Nanobody design against a Paenibacillus HAD-IIIC family phosphatase

The target was a HAD-IIIC family phosphatase from Paenibacillus, possibly a single domain of it.

Target sequence: MEKLKDIKCIVWDLDHTIWDGVLLESADVQLKPGLKEVIEKLDQRGILHSVASKNDAELAWAKLNELGIAEYFLYPEIHWDTKSVSVQRIQQNINIGMDAICPGEQGVYC

Starting nanobody, numbered sequentially along the chain: QVQLQESGGGLVQAGGSLRLSCAASGSVTSRNVMGWYRQAPGKQREFVAISYDERTSYAGSVKGRFTISRDNAKNTVYLQMNSLEPEDTAVYYCNVFKNYQQYWGQGTQVTVSA

Computed backbone of the complex, before any changes:
């Protein structure tokens, strides 16, 4: 069974995933090359995007807006709780089974 | 800020139908998620349906019986509930995801008698 055909949502981390570096250490983090195009192509295929990140919510959201990608992320979980709690909340808000959620830590591996 | 006003709840016999409406203050676009959740007494609030970018998603327990629709020109989302069962008894809440936040309505009671 190829589980990747059933993926409906990618849940992204931010530091070292969406951008190079750690936002709270340096505000001038940059998108990883090609990442915006990946997010856009996956959106066109009907795959949803969300965020689960231990980070400062206000600063992280402002950076996502600055980078022009914030609008793709539904029900983001940016706070200091565990990522497992964050992913569970995202699943509940979108009604997706855990096997339909892919961690986006490595970009297009799903 | 988004304010939400639900209507259409009530008492209905099993097998009956109700249509819920929720009007949002301010403009909504197809990129803003609009949806319905419900909470029965003593239970956690649970997902019912969402509408996003011309897509819809339903809880398994309501699929085939409930239909979400929206009219973005009126900033309104609807929930058509058919073949109602006593287990559908709950307070139904409208939800909008906009500007990185969830906004909730006050809820409307739906009671389905056997």
């Amino acid at each position: 069974m190829e589980k990747l055909k059933d993926i409906k949502c990618i849940v992204w981390d931010l530091d070292h995933t969406i951008w190079d570096g750690v936002l709270l250490e340096s505000a001038d983090v940059q998108l990883k090359p090609g990442l915006k195009e990946v997010i856009e192509k996956l959106d066109q295929r009907g795959i949803l995007h969300s965020v689960a990140s231990k980070n400062d919510a206000e600063l992280a959201w402002a950076k996502l807006n600055e980078l022009g990608i914030a609008e793709y992320f539904l029900y983001p979980e940016i706070h200091w709780d565990t990522k497992s709690v964050s992913v569970q909340r995202i699943q509940q808000n979108i009604n997706i089974g855990m096997d339909a959620i892919c961690p986006g830590e490595q970009g297009v591996y799903c | 800020q988004v304010q939400l006003q639900e209507s259409g709840g009530g008492l209905v016999q099993a097998g009956g139908s109700l249509r819920l409406s929720c009007a949002a203050s301010g403009s909504v676009t197809s990129r803003n998620v609009m949806g319905w959740y419900r909470q029965a007494p003593g239970k956690q609030r649970e997902f019912v349906a969402i509408s996003y970018d011309e897509r819809t998603s339903y809880a398994g327990s309501v699929k085939g019986r409930f239909t979400i629709s929206r009219d973005n020109a009126k900033n309104t989302v609807y929930l058509q509930m058919n073949s109602l069962e006593p287990e559908d008894t709950a307070v139904y809440y409208c939800n909008v995801f906009k500007n990185y936040q969830q906004y909730w309505g006050q809820g409307t009671q739906v009671t389905v008698s056997a």

All complexes were computer models, and every binding outcome was predicted from them rather than measured.

The first round made the replacement F97L in the binder's CDR3. The starting design, the initial incumbent, had no reliable placement on the target, so Phe97 had no assignable partners. With F97L introduced, predicted affinity fell. The smaller, aliphatic side chain left the placement unresolved.

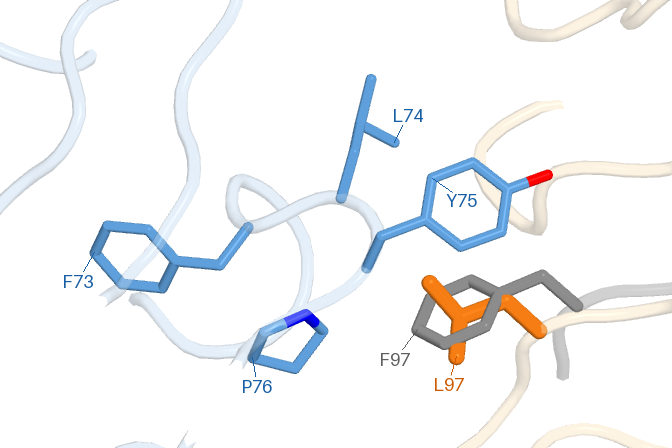
F97L near target Phe73, Leu74, Tyr75 and Pro76, with the old side chain gray, the new one orange and target residues blue. Throughout, dashed lines are the polar contacts of just the one model drawn; the text counts only contacts that most of the models share.

Round two combined R55L in CDR2 with Y100L in CDR3, where neither old residue had known contacts. Set against the incumbent, the variant was predicted to be inferior. It found no dependable pose, and the effects of the two leucines could not be separated.

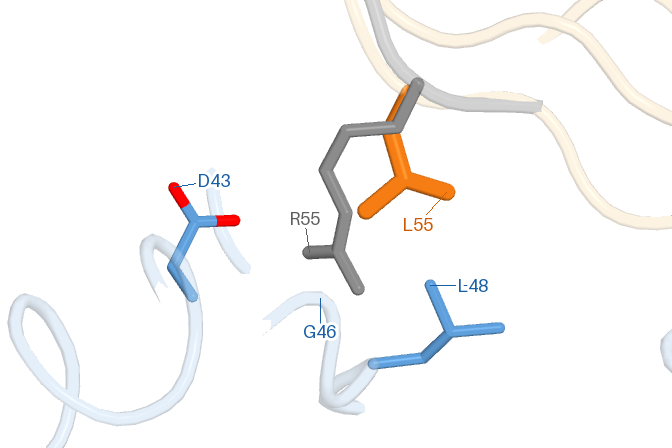
R55L near target Asp43, Gly46 and Leu48, with the old binder laid onto the new pose.

Round three paired R55H with F97Y, exchanging the unplaced Arg55 for an imidazole and adding a hydroxyl to Phe97. At first look, the pair seemed to hurt modelled binding. No trustworthy interface emerged to explain why.

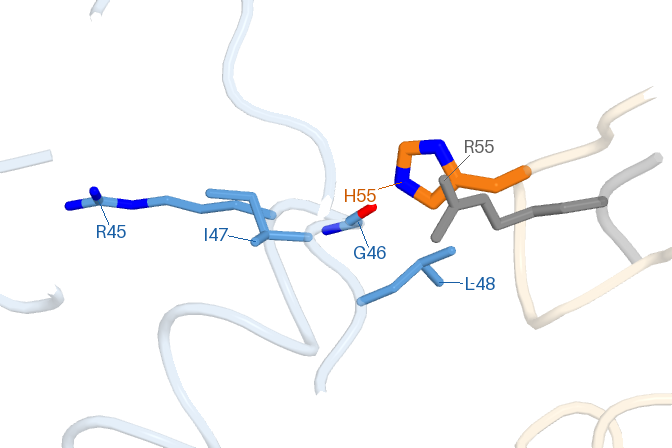
R55H near target Arg45, Gly46, Ile47 and Leu48.

Round four tried V33Y, putting a large aromatic ring in CDR1 where Val33 had no established partner. There was reason to expect weaker binding. The pose stayed uncertain, so crowding was only a possible explanation.

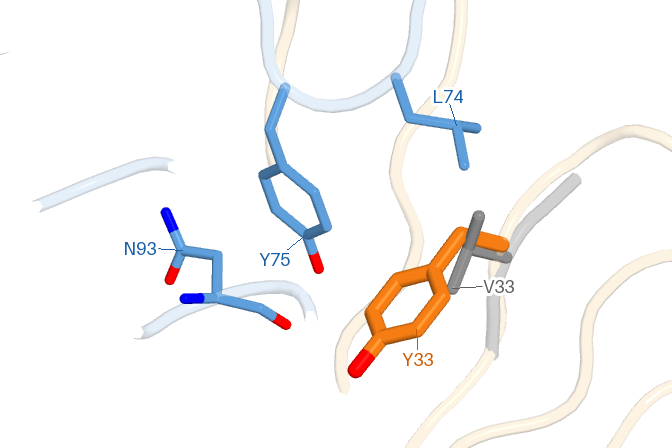
V33Y near target Leu74, Tyr75 and Asn93.

Round five enlarged the same valine more modestly, with V33L. What this did, in essence, was reduce predicted binding, again without a settled pose. Both enlargements had lost, hinting that the position had little use for extra bulk.

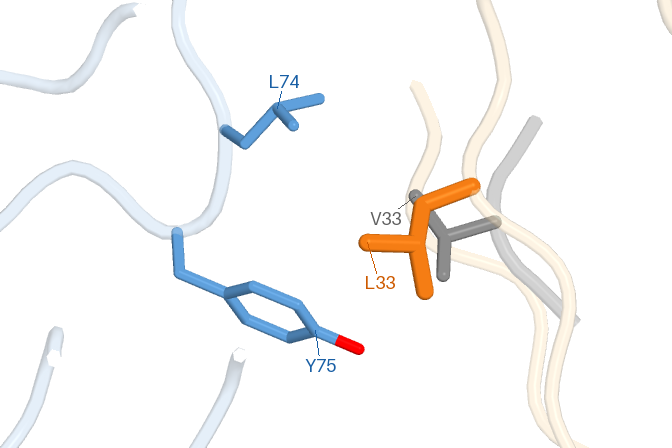
V33L near target Leu74 and Tyr75.

Round six brought together I50P in CDR2 and Y100F, again at residues without defined contacts. The variant likely ranked below the incumbent as a binder. Proline restricts the backbone and phenylalanine lacks tyrosine's hydroxyl, but the unresolved complex could not show whether either mattered.

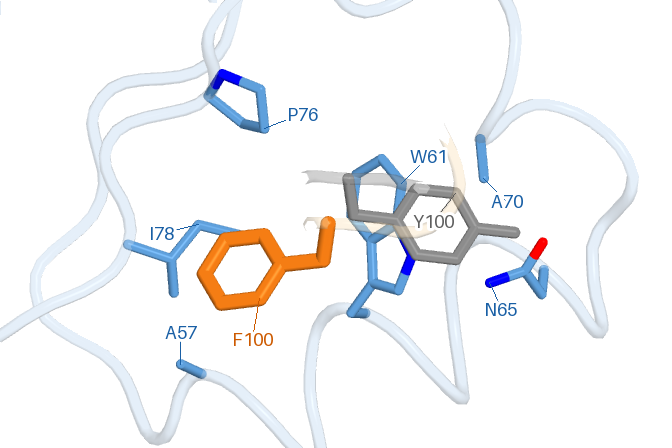
Y100F near target Ala57, Trp61 and Pro76.

Round seven made R31Q in CDR1 and Y100D, removing a positive charge and adding a negative one where partners were still unknown. With these introduced, computed affinity dropped. There was no credible pose from which to read a cause.

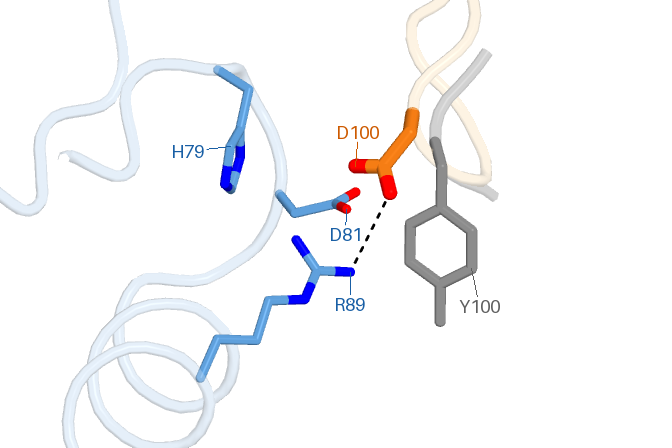
Y100D near target His79, Asp81 and Arg89, with the old binder laid onto the new pose.

Round eight tested R55K, which kept the charge of the unplaced Arg55 on a slimmer side chain. Compared with the incumbent, its predicted binding was inferior. The binder still had no definite position on the target.

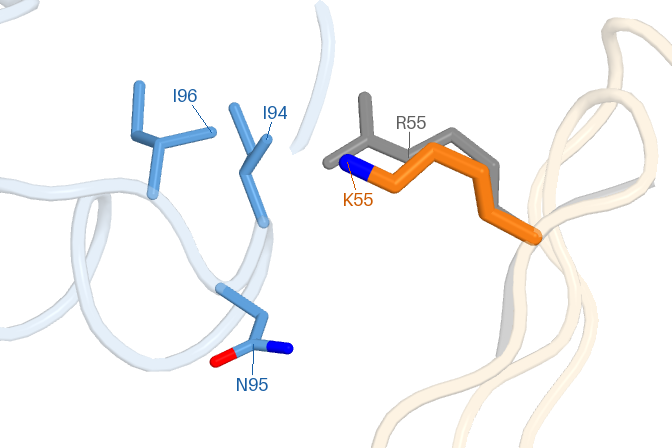
R55K near target Ile94, Asn95 and Ile96, with the old binder laid onto the new pose.

Round nine changed that arginine with R55L alone. On a quick reading, it seemed to help predicted binding, and the variant became the incumbent. A credible pose appeared, with Leu55 against target Gly46. Glycine leaves backbone exposed, which plausibly suited a compact nonpolar neighbor better than arginine or lysine. The result also implicated Y100L in the loss in round two, since it was the only difference between those variants.

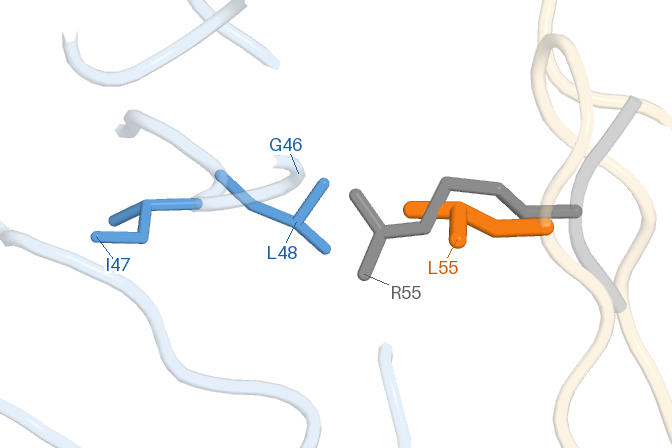
R55L near target Gly46, Ile47 and Leu48.

Round ten made F97N on the new incumbent, whose Phe97 lay against the target loop residues Leu74, Tyr75 and Pro76. Binding was expected to be much weaker. The pose became unreliable, suggesting that this version of the binder depended on the ring's nonpolar contact with the loop.

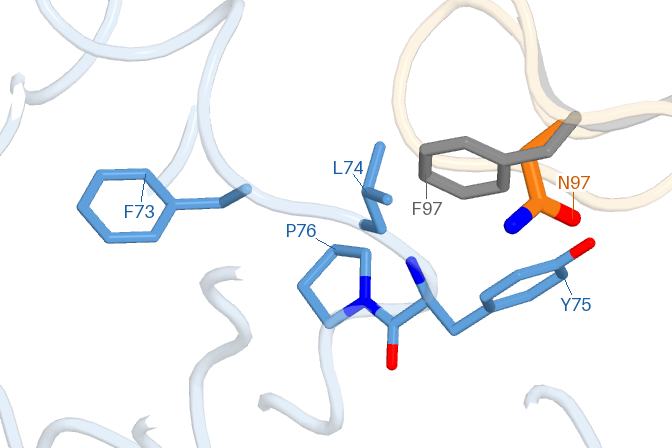
F97N near target Phe73, Leu74, Tyr75 and Pro76, with the variant laid onto the earlier design's pose.

Round eleven combined R31S with Q102I in CDR3. Arg31 had formed a salt bridge with target Asp43, and Gln102 had rested on target Tyr75. The net effect was a sharp reduction in predicted binding and the loss of a defined pose. Serine could not replace the charge pair, though the branched isoleucine may also have contributed.

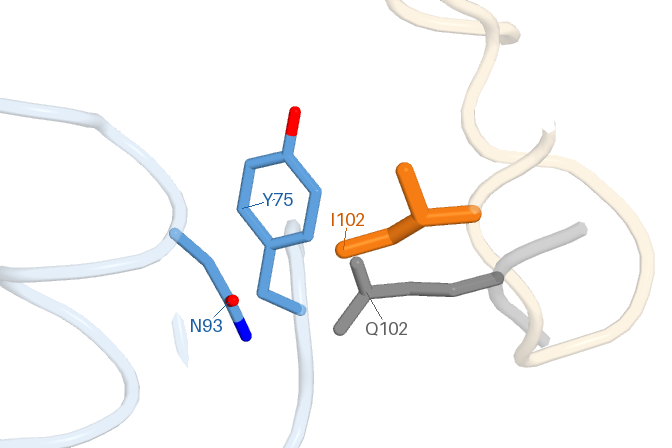
Q102I near target Tyr75 and Asn93.

Round twelve paired R31S with Q102G, altering the same contacts with target Asp43 and Tyr75. This variant likely ranked far below the incumbent and could not be placed with confidence. The missing salt bridge was a natural suspect in both rounds, but both had also removed Gln102.

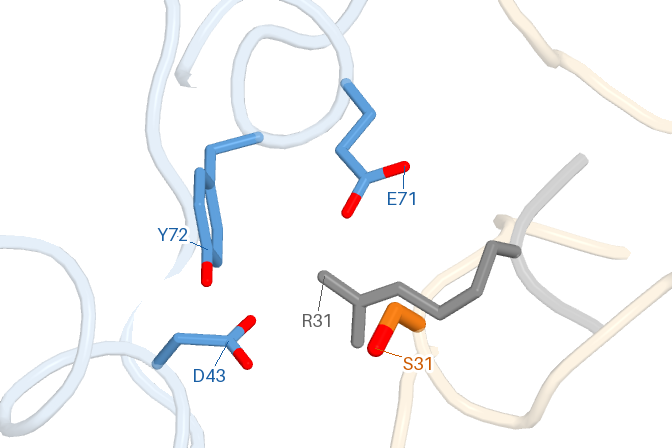
R31S near target Asp43, Glu71 and Tyr72.

Round thirteen introduced V33A and Q101R. Val33 had packed against target Leu74 and Tyr75, while Gln101 in CDR3 had no consistent partner. Predicted affinity rose greatly, and both replacements were carried forward. Ala33 only grazed those two residues, and Arg101 made no lasting contact.

Elsewhere, binder Ile50 moved from target Ile94 to Tyr75, Leu55 picked up target Ile7, and binder Asn99 hydrogen-bonded to target Trp61. Binder Tyr37 lost its bond to the backbone of target Asn93. A smaller residue at 33 may have let the binder reseat, consistent with the losses for leucine and tyrosine, but its contribution was not isolated from that of Arg101.

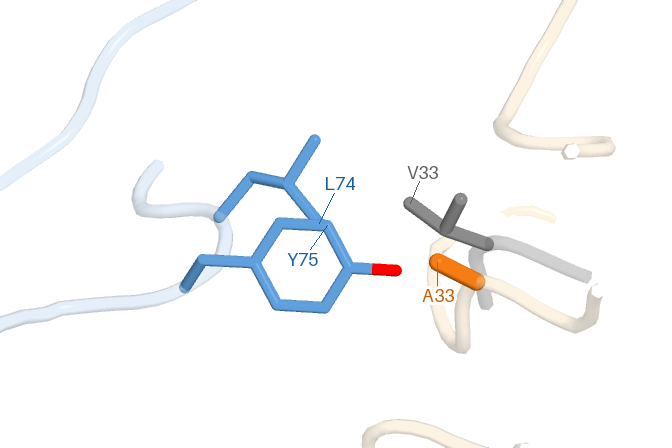
V33A near target Leu74 and Tyr75.

Round fourteen returned to F97N, with Phe97 still lying on target Leu74, Tyr75 and Pro76. Set against the incumbent, the variant was predicted to be superior, and it took over. Asn97 packed on Tyr75 and hydrogen-bonded to its backbone. Binder Ala33 settled against Tyr75, binder Asn95 gained a hydrogen bond to it, and Tyr37 recovered its bond to the target Asn93 backbone.

The same replacement had lost heavily in round ten, and only V33A and Q101R distinguished the backgrounds. The reseated interface probably let the small amide reach a backbone partner that it could not use before.

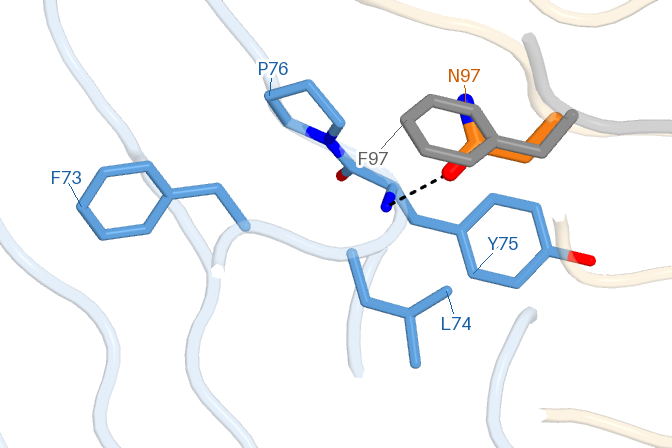
F97N near target Phe73, Leu74, Tyr75 and Pro76.

Round fifteen removed two hydroxyls with Y58F and Y100F. Tyr58 in CDR2 had only brushed target Asn95, whereas Tyr100 lay on the target's helical Ala57, Glu58 and Trp61. At first look, the pair seemed to hurt predicted binding severely, and the pose was no longer dependable. Both rings remained, so the earlier contacts did not explain the loss or show which hydroxyl mattered.

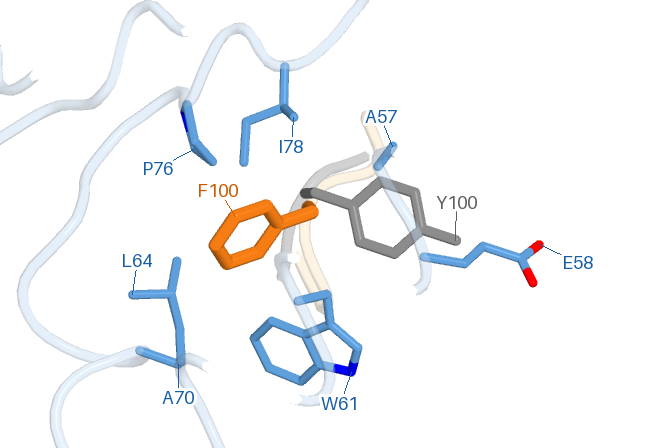
Y100F near target Ala57, Glu58, Trp61 and Pro76.

Round sixteen tried N99R in CDR3, where Asn99 rested against target Trp61. There was reason to expect binding neither stronger nor weaker, and the incumbent stayed. Arg99 kept the Trp61 contact and added a salt bridge to target Glu58. The cost of desolvating the charges and ordering a long side chain may have cancelled the gain.

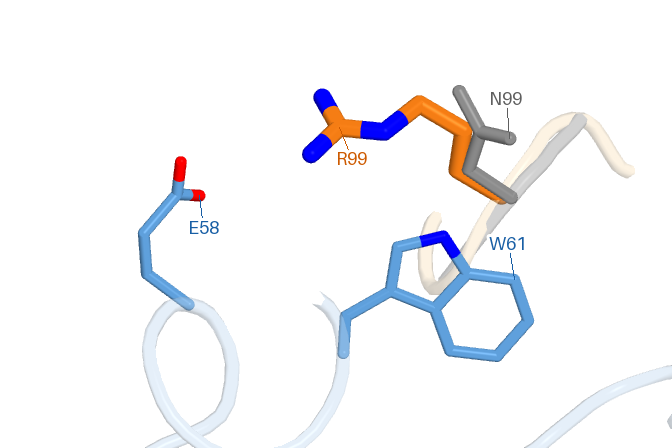
N99R near target Glu58 and Trp61.

Round seventeen combined N95H and Q102T in CDR3. Binder Asn95 had hydrogen-bonded to target Tyr75, and Gln102 had packed against it. Together the replacements boosted predicted binding, and both were kept. His95 retained the hydrogen bond and added packing on Tyr75, while Thr102 made only glancing contact.

Binder Tyr37 exchanged its backbone bond for another hydrogen bond to target Asn93, binder Ser57 bonded to target Asn95, and binder Asp53 no longer sat close to the like-charged target Asp43. Histidine's polar ring plausibly suited the tyrosine, although the credit could not be divided between the replacements.

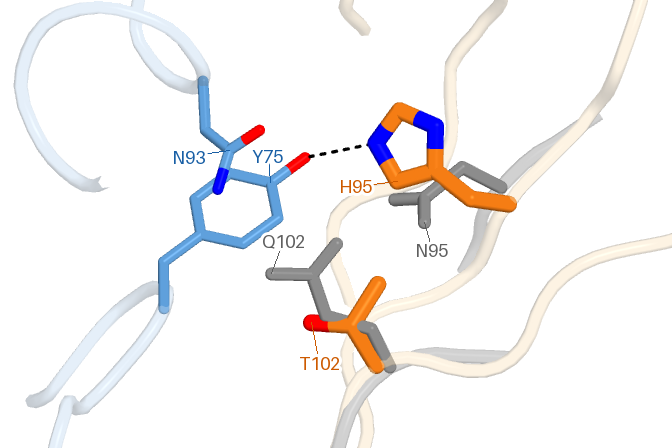
N95H and Q102T near target Tyr75 and Asn93.

Round eighteen made R31L and Y100V. Arg31 had paired with target Asp43, and Tyr100 had covered target Ala57, Glu58 and Trp61. The variant likely ranked far below the incumbent as a binder, with no convincing pose. Removing both a charge pair and a broad aromatic contact probably cost too much, in unknown proportions.

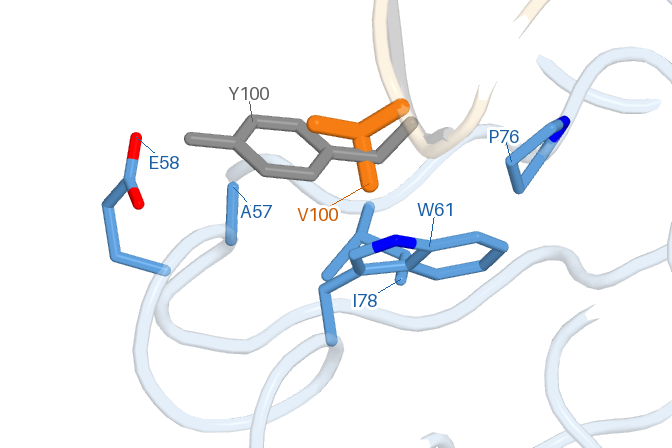
Y100V near target Ala57, Glu58, Trp61 and Pro76.

The best design overall came from round seventeen and carried V33A, R55L, N95H, F97N, Q101R and Q102T. It had a confidently modelled interface and was predicted to bind far better than the starting nanobody.

Final sequence: QVQLQESGGGLVQAGGSLRLSCAASGSVTSRNAMGWYRQAPGKQREFVAISYDELTSYAGSVKGRFTISRDNAKNTVYLQMNSLEPEDTAVYYCHVNKNYRTYWGQGTQVTVSA

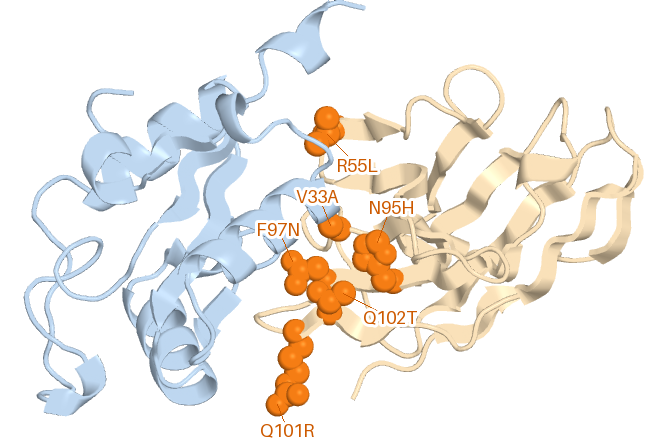
The whole final complex, with the target pale blue, the binder pale orange and side chains that differ from the start as orange spheres.

The predictions favored an interface centered on target Tyr75, with a small binder residue at 33, nonpolar Ile50, and His95 and Asn97 supplying both packing and hydrogen bonds. Asparagine at 97 was favored only once Ala33 and Arg101 were present. Around this center, binder Tyr52 packed on target Leu48 and Leu74, Tyr37 bonded to target Asn93, and Phe47, Ser57 and the Tyr58 backbone engaged target Asn95. Leucine was preferred to arginine or lysine at 55, although it was not among the final contacts.

The models also favored keeping positively charged Arg31 opposite target Asp43 and aromatic Tyr100 on target Ala57, Glu58 and Trp61, with asparagine or arginine at 99 beside that tryptophan. Every variant that altered Arg31 or Tyr100 lost, though always with a second replacement present. The changes to avoid, by these predictions, were added bulk at 33, removal of the charge at 31, a smaller side chain at 100, and loss of the Tyr58 and Tyr100 hydroxyls together.